User: The target is a bacterial peptidase S24/S26A/S26B/S26C domain-containing protein, possibly just one domain of it: MGDEHAYALEISGDSMQPLYREGDIVIVSPAAMPRRGDRVVVKTRDGEVLAKELVRMTPRTVDLRSLNPEYEDRQIPAAEVLWVARIIWATQ

The starting binder is a nanobody, numbered sequentially along its chain: QVQLQESGGGLVQAGGSLRLSCAASRSIGNILKMNWYRQPPGMQRELVATIWPNGTTMYADSVKGRFTISRDRARNTVYLQMNSLKPEDTGVYYCNAILLIFPKLSDHEYWGQGTQVTVSS

Folding the sequences together gives this model.
């Protein structure tokens, strides 16, 4: 166990579909800055919650790749992002 | 509730240094990250530095190599050491904390009142 601050999140609604459904449990580790290739949960300041693969995070932008090829990649201005946390486990 | 209080701002000559402090009124177990923002005169607030619980940090390009964010967990205080200051570093500096609360995702954002930094040429 290398992360002392792992947190469980219960998925509510459909904003993280199709990868995660309502009622799914996602464990996030906010202890370290997420890195390229991590699967992450992103919360925007307007309330959108996304589960994506992190491509790049800088003080200006958060670049995200969709885990489902039917959905578009996202580039979100950092000013619009409240937080990003690494997913370390999820229920099926 | 958590209150954040910044201190350490002031007037300094270009090339000088200041150390800002951000003291939290109580320990909160679920801090996701601490940030320093600044608002230059007539401009929008911008992110300067971030520190995560394990000590990992991120900096704006404009301050990288000159500014260092650090934390004293025992005192619930985050610092911003600002070296080689430039007139463009002038602005109000704000401390910001993001907390996650369990068992459900519930996030809380806290801001300090700000401290003025003025760098004269």
């Amino acid at each position: 166990m290398g992360d002392e601050h792992a947190y469980a999140l219960e998925i509510s609604g459909d904003s993280m579909q199709p990868l995660y459904r309502e009622g799914d449990i996602v464990i996030v580790s906010p202890a370290a800055m997420p890195r390229r290739g991590d699967r992450v949960v992103v919360k925007t300041r307007d309330g959108e919650v996304l589960a994506k693969e992190l491509v790049r995070m800088t003080p200006r932008t958060v670049d995200l790749r969709s885990l489902n090829p039917e959905y578009e990649d996202r580039q979100i201005p950092a000013a619009e992002v409240l937080w990003v946390a690494r997913i370390i486990w999820a229920t099926q | 509730q958590v209150q954040l209080q910044e201190s350490g701002g002031g007037l300094v000559q270009a090339g000088g240094s200041l150390r800002l402090s951000c003291a939290a009124s109580r320990s909160i177990g679920n801090i996701l990250k601490m940030n320093w923002y600044r608002q230059p005169p007539g401009m929008q607030r911008e992110l300067v530095a971030t520190i995560w619980p394990n000590g990992t940090t991120m900096y704006a390009d404009s301050v990288k190599g000159r500014f260092t964010i650090s934390r004293d967990r025992a005192r619930n205080t985050v610092y911003l050491q600002m070296n080689s200051l430039k007139p463009e570093d002038t602005g109000v500096y704000y401390c910001n904390a993001i907390l996650l609360i369990f068992p459900k995702l519930s996030d809380h954002e806290y801001w300090g009142q700000g401290t003025q930094v003025t760098v004269s040429s």

What is the site like?

Advisor: It combines strand residues of the target, including Y7 to I11, V41, K43, V49, L82 and W83, with loop residues such as P30 to R35, R45 and P59. Every structure and outcome here is computed, and none comes from measurement. Each mutant is compared with the parent, the best design so far.

User: What happens with P53->R, T56->V and M58->Y in the binder's CDR2, plus D107->I in CDR3?

Advisor: Predicted affinity decreases. Neither the starting design nor this mutant has a reliable placement on the target, so contacts cannot explain the drop.

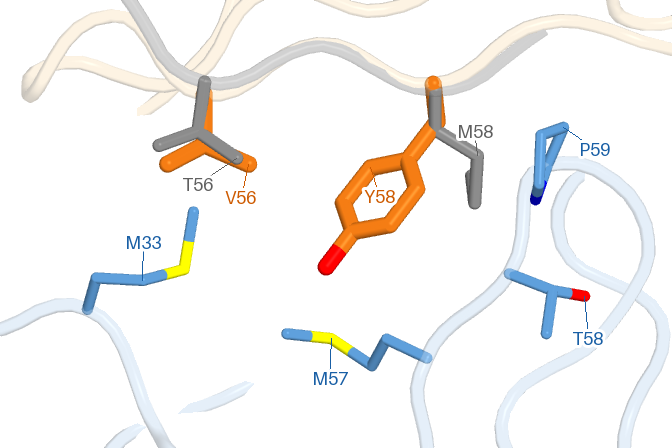
M58->Y and T56->V near target M33, M57, T58 and P59, with the parent overlaid on the mutant's pose; old side chains are gray, new ones orange and target residues blue. These views use one predicted model apiece and draw its polar contacts as dashes; only those that persist from model to model count as bonds in the text.

User: And P53->G with P103->R in CDR3?

Advisor: This pair lowers predicted affinity. Both edits replace a rigid proline and could loosen their loops, but the pose remains uncertain and their effects cannot be separated.

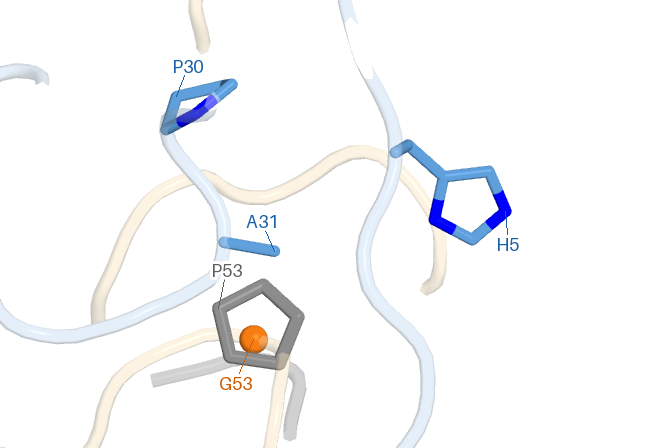
P53->G with target H5, P30 and A31.

User: What about D107->A alone?

Advisor: Predicted affinity decreases. The edit removes a negative charge from CDR3, though without a dependable pose no target partner can be assigned to either side chain.

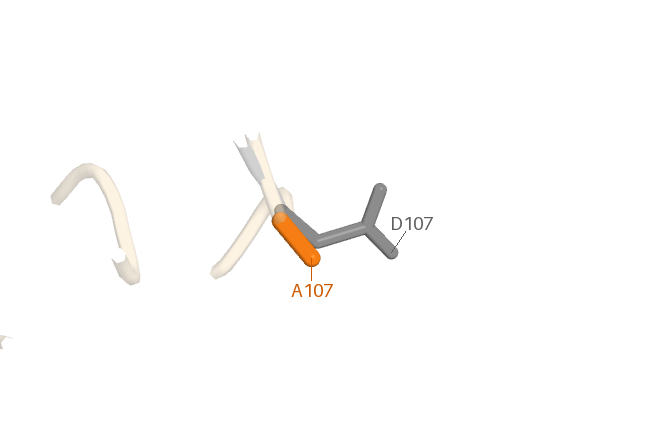
D107->A, with the parent overlaid on the mutant's pose and no target residue near enough to draw.

User: How about N54->G in CDR2 with I98->R in CDR3?

Advisor: Predicted affinity is essentially unchanged. Trimming one side chain and adding charge to another leaves the binding mode unresolved, and the starting design remains the parent.

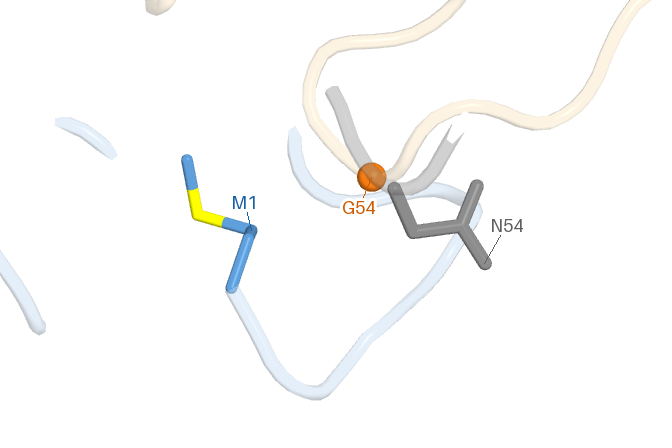
N54->G near target M1, with the parent overlaid on the mutant's pose.

User: Suppose P53->G is paired with L105->F in CDR3?

Advisor: There is a decrease in predicted affinity. Phenylalanine offers more hydrophobic surface than leucine, but this mutant has no trustworthy pose to show where the ring would go.

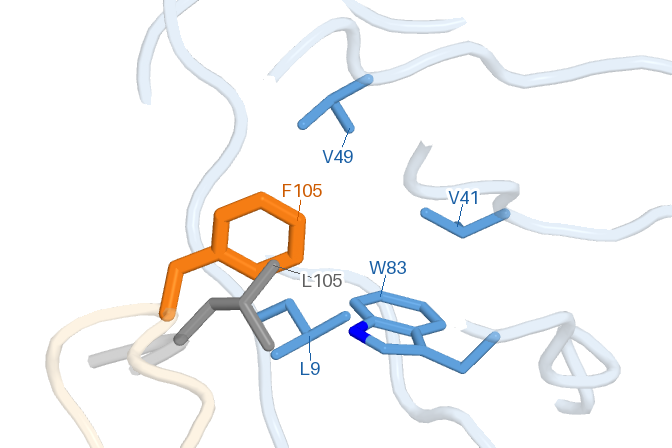
L105->F with target L9, V41, V49 and W83.

User: What do K33->R in CDR1, P53->V, N54->E and I98->V do together?

Advisor: They reduce predicted affinity. Although they span all three binding loops, the nanobody still finds no definite position, and no single edit can be blamed.

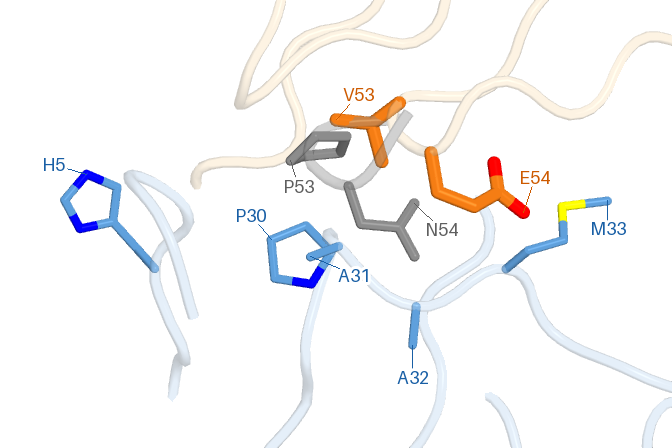
N54->E and P53->V with target H5, P30, A31, A32 and M33.

User: And T56->D by itself?

Advisor: Predicted affinity increases greatly. A well-defined pose appears, in which this CDR2 aspartate forms a salt bridge with target R35, hydrogen bonds to the backbone of target M33 and rests against that residue. Threonine can hydrogen bond but has no charge to pair with arginine, so the carboxylate probably supplies an anchor. This mutant becomes the parent.

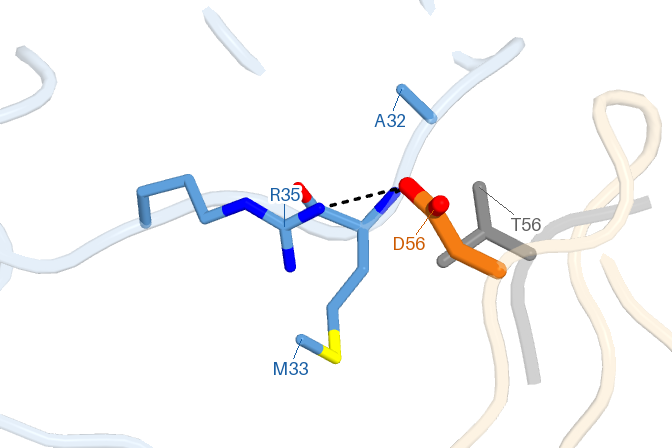
T56->D with target A32, M33 and R35.

User: What does E109->F do in CDR3?

Advisor: It causes a large decrease in predicted affinity. The parent's E109 forms a salt bridge with target R45 and lies against target L82. With phenylalanine the pose becomes unreliable, which suggests that a hydrophobic ring cannot replace the charge pair.

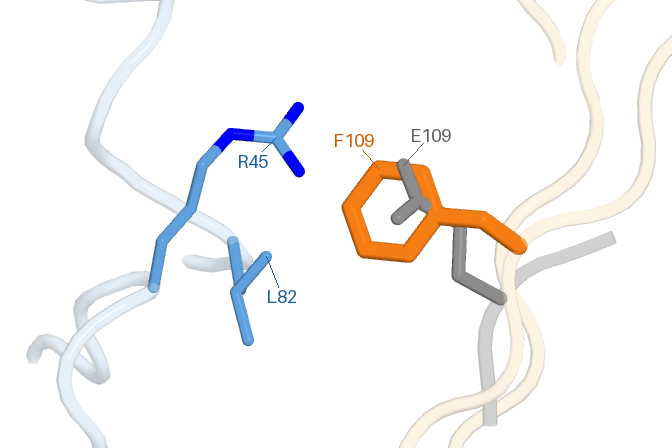
E109->F with target R45 and L82.

User: How does G29->L in CDR1 fare?

Advisor: Predicted affinity falls sharply. The glycine only grazes target H5, and the leucine finds no lasting partner. The nanobody shifts: its F102 gains contact with target L9, but its L32 leaves target P30 and W83. Glycine may allow a loop shape or close approach that a bulky residue prevents.

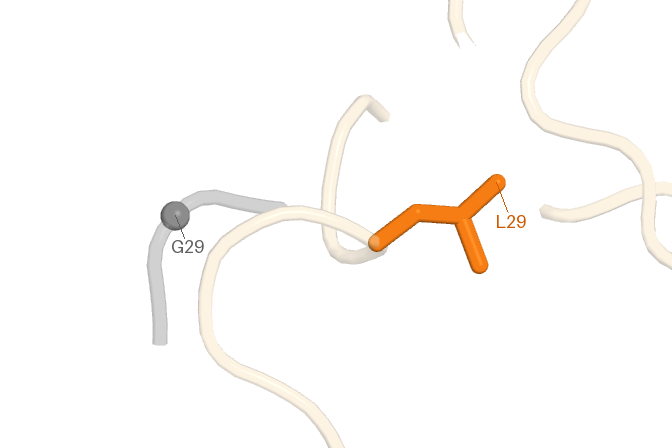
G29->L, with the parent overlaid on the mutant's pose and no target residue near enough to draw.

User: And Y59->V in CDR2?

Advisor: Predicted affinity holds steady. Either side chain just brushes target P59, so the ring seems to contribute little. A hydrogen bond appears between binder Y37 and target R45 without a clear benefit, and the parent stays.

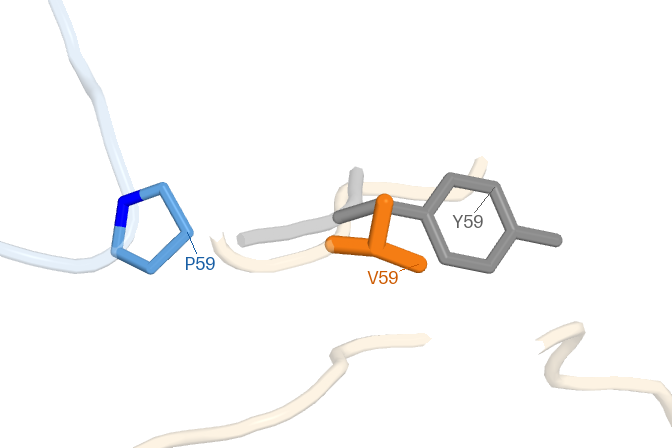
Y59->V with target P59.

User: What about combining G29->Y, P53->G, D107->L and E109->Q?

Advisor: Predicted affinity decreases steeply, and the pose is no longer dependable. In the parent, P53 touches target A31, while D107 pairs with target K43, contacts target L82 and W83, and hydrogen bonds to the latter. The mutant removes that charge and the one facing target R45, and puts bulk at binder position 29. Several causes are plausible, and none is isolated.

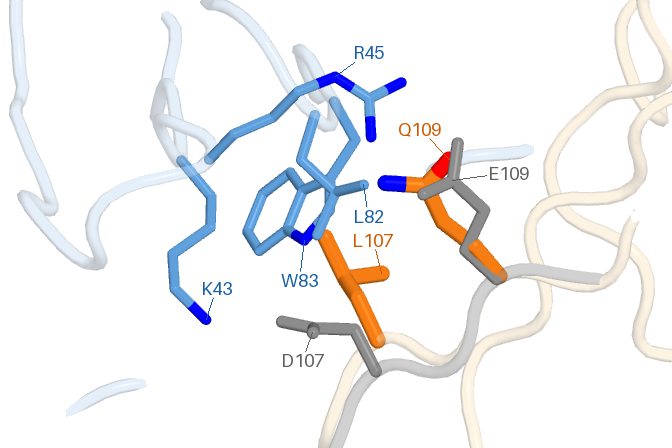
D107->L and E109->Q with target K43, R45, L82 and W83, the mutant overlaid on the parent's pose.

User: What happens with L32->I, P53->G, F102->P and D107->A?

Advisor: Predicted affinity increases. Binder I32 keeps leucine's contacts with target P30 and W83, and P102 sits against target Y7 as phenylalanine did. G53 trades proline's packing on target A31 for a hydrogen bond between their backbones, plausibly helped by glycine's flexibility and free amide NH. A107 retains target L82 but gives up the K43 salt bridge and the W83 interactions, so those are dispensable in this combination.

The credit belongs to the set, especially since D107->A alone lowers predicted affinity in the starting design. All four edits carry into the new parent.

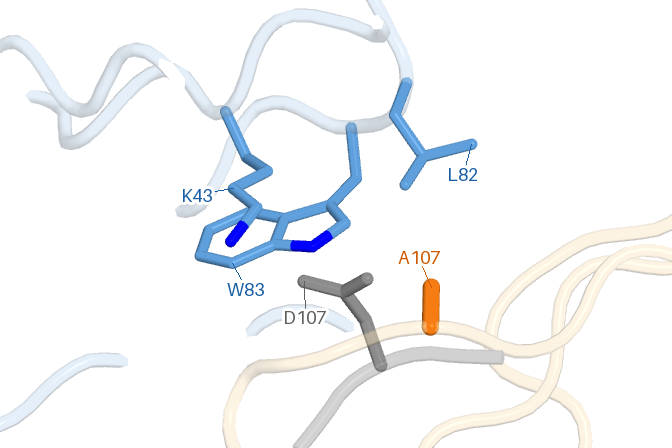
D107->A with target K43, L82 and W83.

User: And L100->F with P103->R, both in CDR3?

Advisor: Predicted affinity barely moves. F100 adds target Y7 to leucine's contacts with P30 and W83, while position 103 has no persistent partner as either residue. Hydrogen bonds also appear from binder N30 to target Y7 and from the binder's L105 backbone to target K43. The extra contacts bring no net gain, so neither edit is kept.

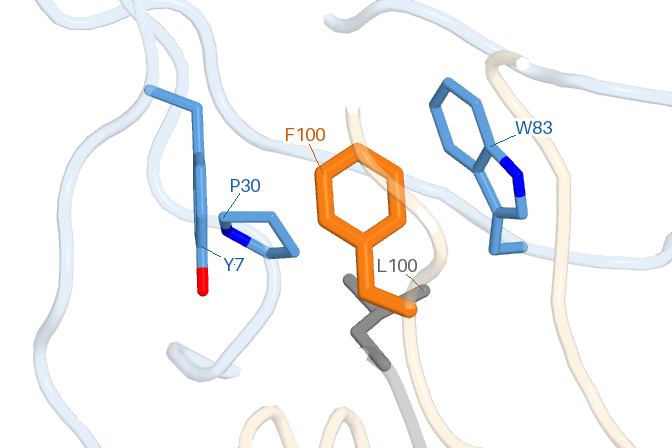
L100->F with target Y7, P30 and W83.

User: How about P103->V with A107->V?

Advisor: Predicted affinity goes down. V103, like the proline, makes no stable contact. V107 reaches target W83 as well as L82, but binder L105 loses its packing against W83, and binder L100 leaves target P30. The branched valine may crowd its neighbors, or losing proline may reshape the loop.

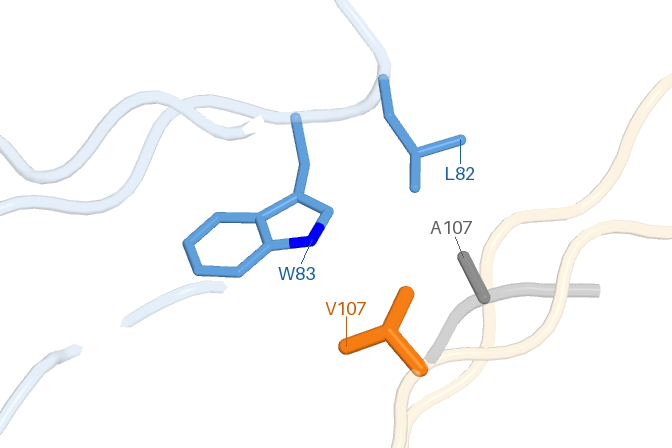
A107->V with target L82 and W83.

User: What do I32->L, Y59->M, P102->V and P103->L give?

Advisor: They give a large drop in predicted affinity. Binder L32 holds target P30 but loses W83, and binder A107 comes away from target L82. M59 still skims target P59, and V102 still meets target Y7. New contacts, from L103 to target A8 and from the L105 backbone to target K43, do not compensate. Removing consecutive prolines may unsettle CDR3, though the edits cannot be judged separately.

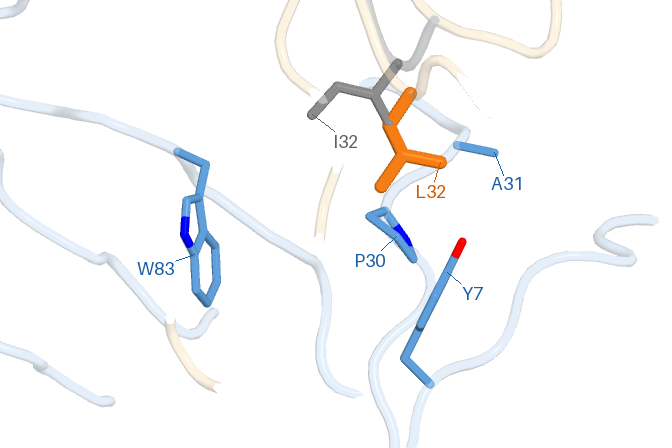
I32->L with target Y7, P30, A31 and W83.

User: And K104->S with L105->F?

Advisor: Predicted affinity increases. The parent's L105 lies against target L9 and W83. Phenylalanine keeps both, along with the backbone hydrogen bond to W83, and extends to target I11, M16, V41 and V49. S104 lightly touches target L9, where lysine had no steady partner.

Better filling of this hydrophobic pocket is the likely reason, but the edits are not separated. L105->F also accompanies a predicted decrease when paired with P53->G in the starting design, so any benefit may depend on an established pose. Both edits enter the parent.

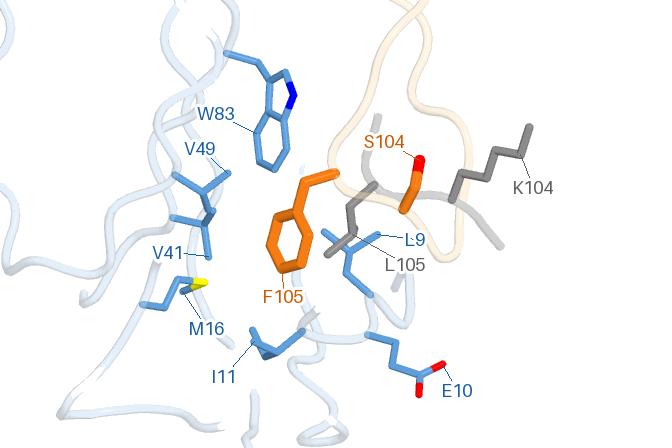
L105->F and K104->S with target L9, E10, I11, M16, V41, V49 and W83, the parent overlaid on the mutant's pose.

User: What about E109->I?

Advisor: Predicted affinity decreases sharply. Isoleucine preserves the contact with target L82 but loses the salt bridge to R45. Together with the phenylalanine and glutamine variants, this points to the negative charge as what matters here. The glutamate stays.

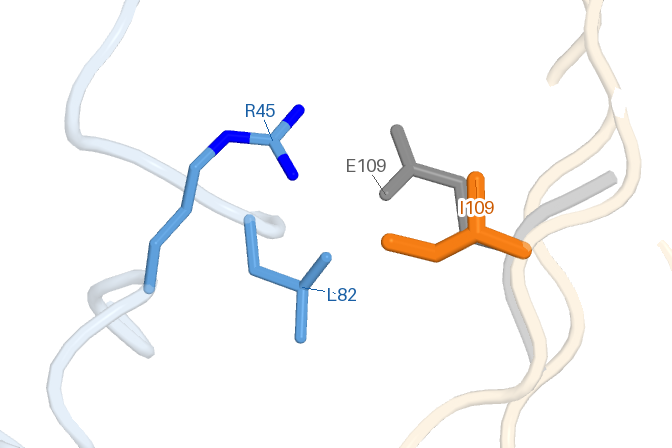
E109->I with target R45 and L82.

User: Which design is best overall?

Advisor: The one carrying L32->I, P53->G, T56->D, F102->P, K104->S, L105->F and D107->A has a well-defined modelled interface and far higher predicted affinity than the start: QVQLQESGGGLVQAGGSLRLSCAASRSIGNIIKMNWYRQPPGMQRELVATIWGNGDTMYADSVKGRFTISRDRARNTVYLQMNSLKPEDTGVYYCNAILLIPPSFSAHEYWGQGTQVTVSS

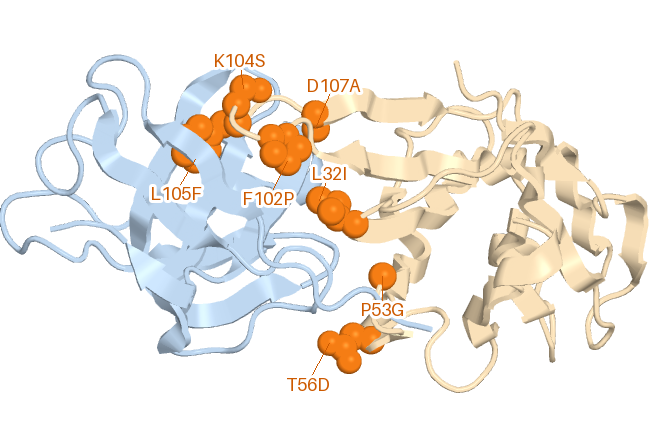
The whole final complex, with the target pale blue, the binder pale orange and side chains that differ from the start as orange spheres.

User: So what does this target want from a binder?

Advisor: The predictions favor acidic anchors flanking a hydrophobic surface. Binder D56 pairs with target R35, and binder E109 with target R45. These have the clearest support, because single edits test each.

The favored design also places an aromatic ring at binder position 105, among target L9, I11, M16, V41, V49 and W83. Aliphatic side chains at binder positions 32, 98 and 100 cover W83, binder P102 meets target Y7, and a small alanine at 107 fits against target L82. Binder G53 and N54 make backbone hydrogen bonds with target A31, as binder P103 does with target E10. Binder W52 and M58 lie against target M33, and framework L47 and A60 against target P59, though several of these supporting positions are never varied alone.

The predictions argue against removing the charge at binder position 109 or adding bulk at 29 and, less firmly, against enlarging A107 or replacing the CDR3 prolines. Extra contacts alone do not ensure higher predicted affinity, particularly when they come at the expense of packing around target P30, L82 and W83.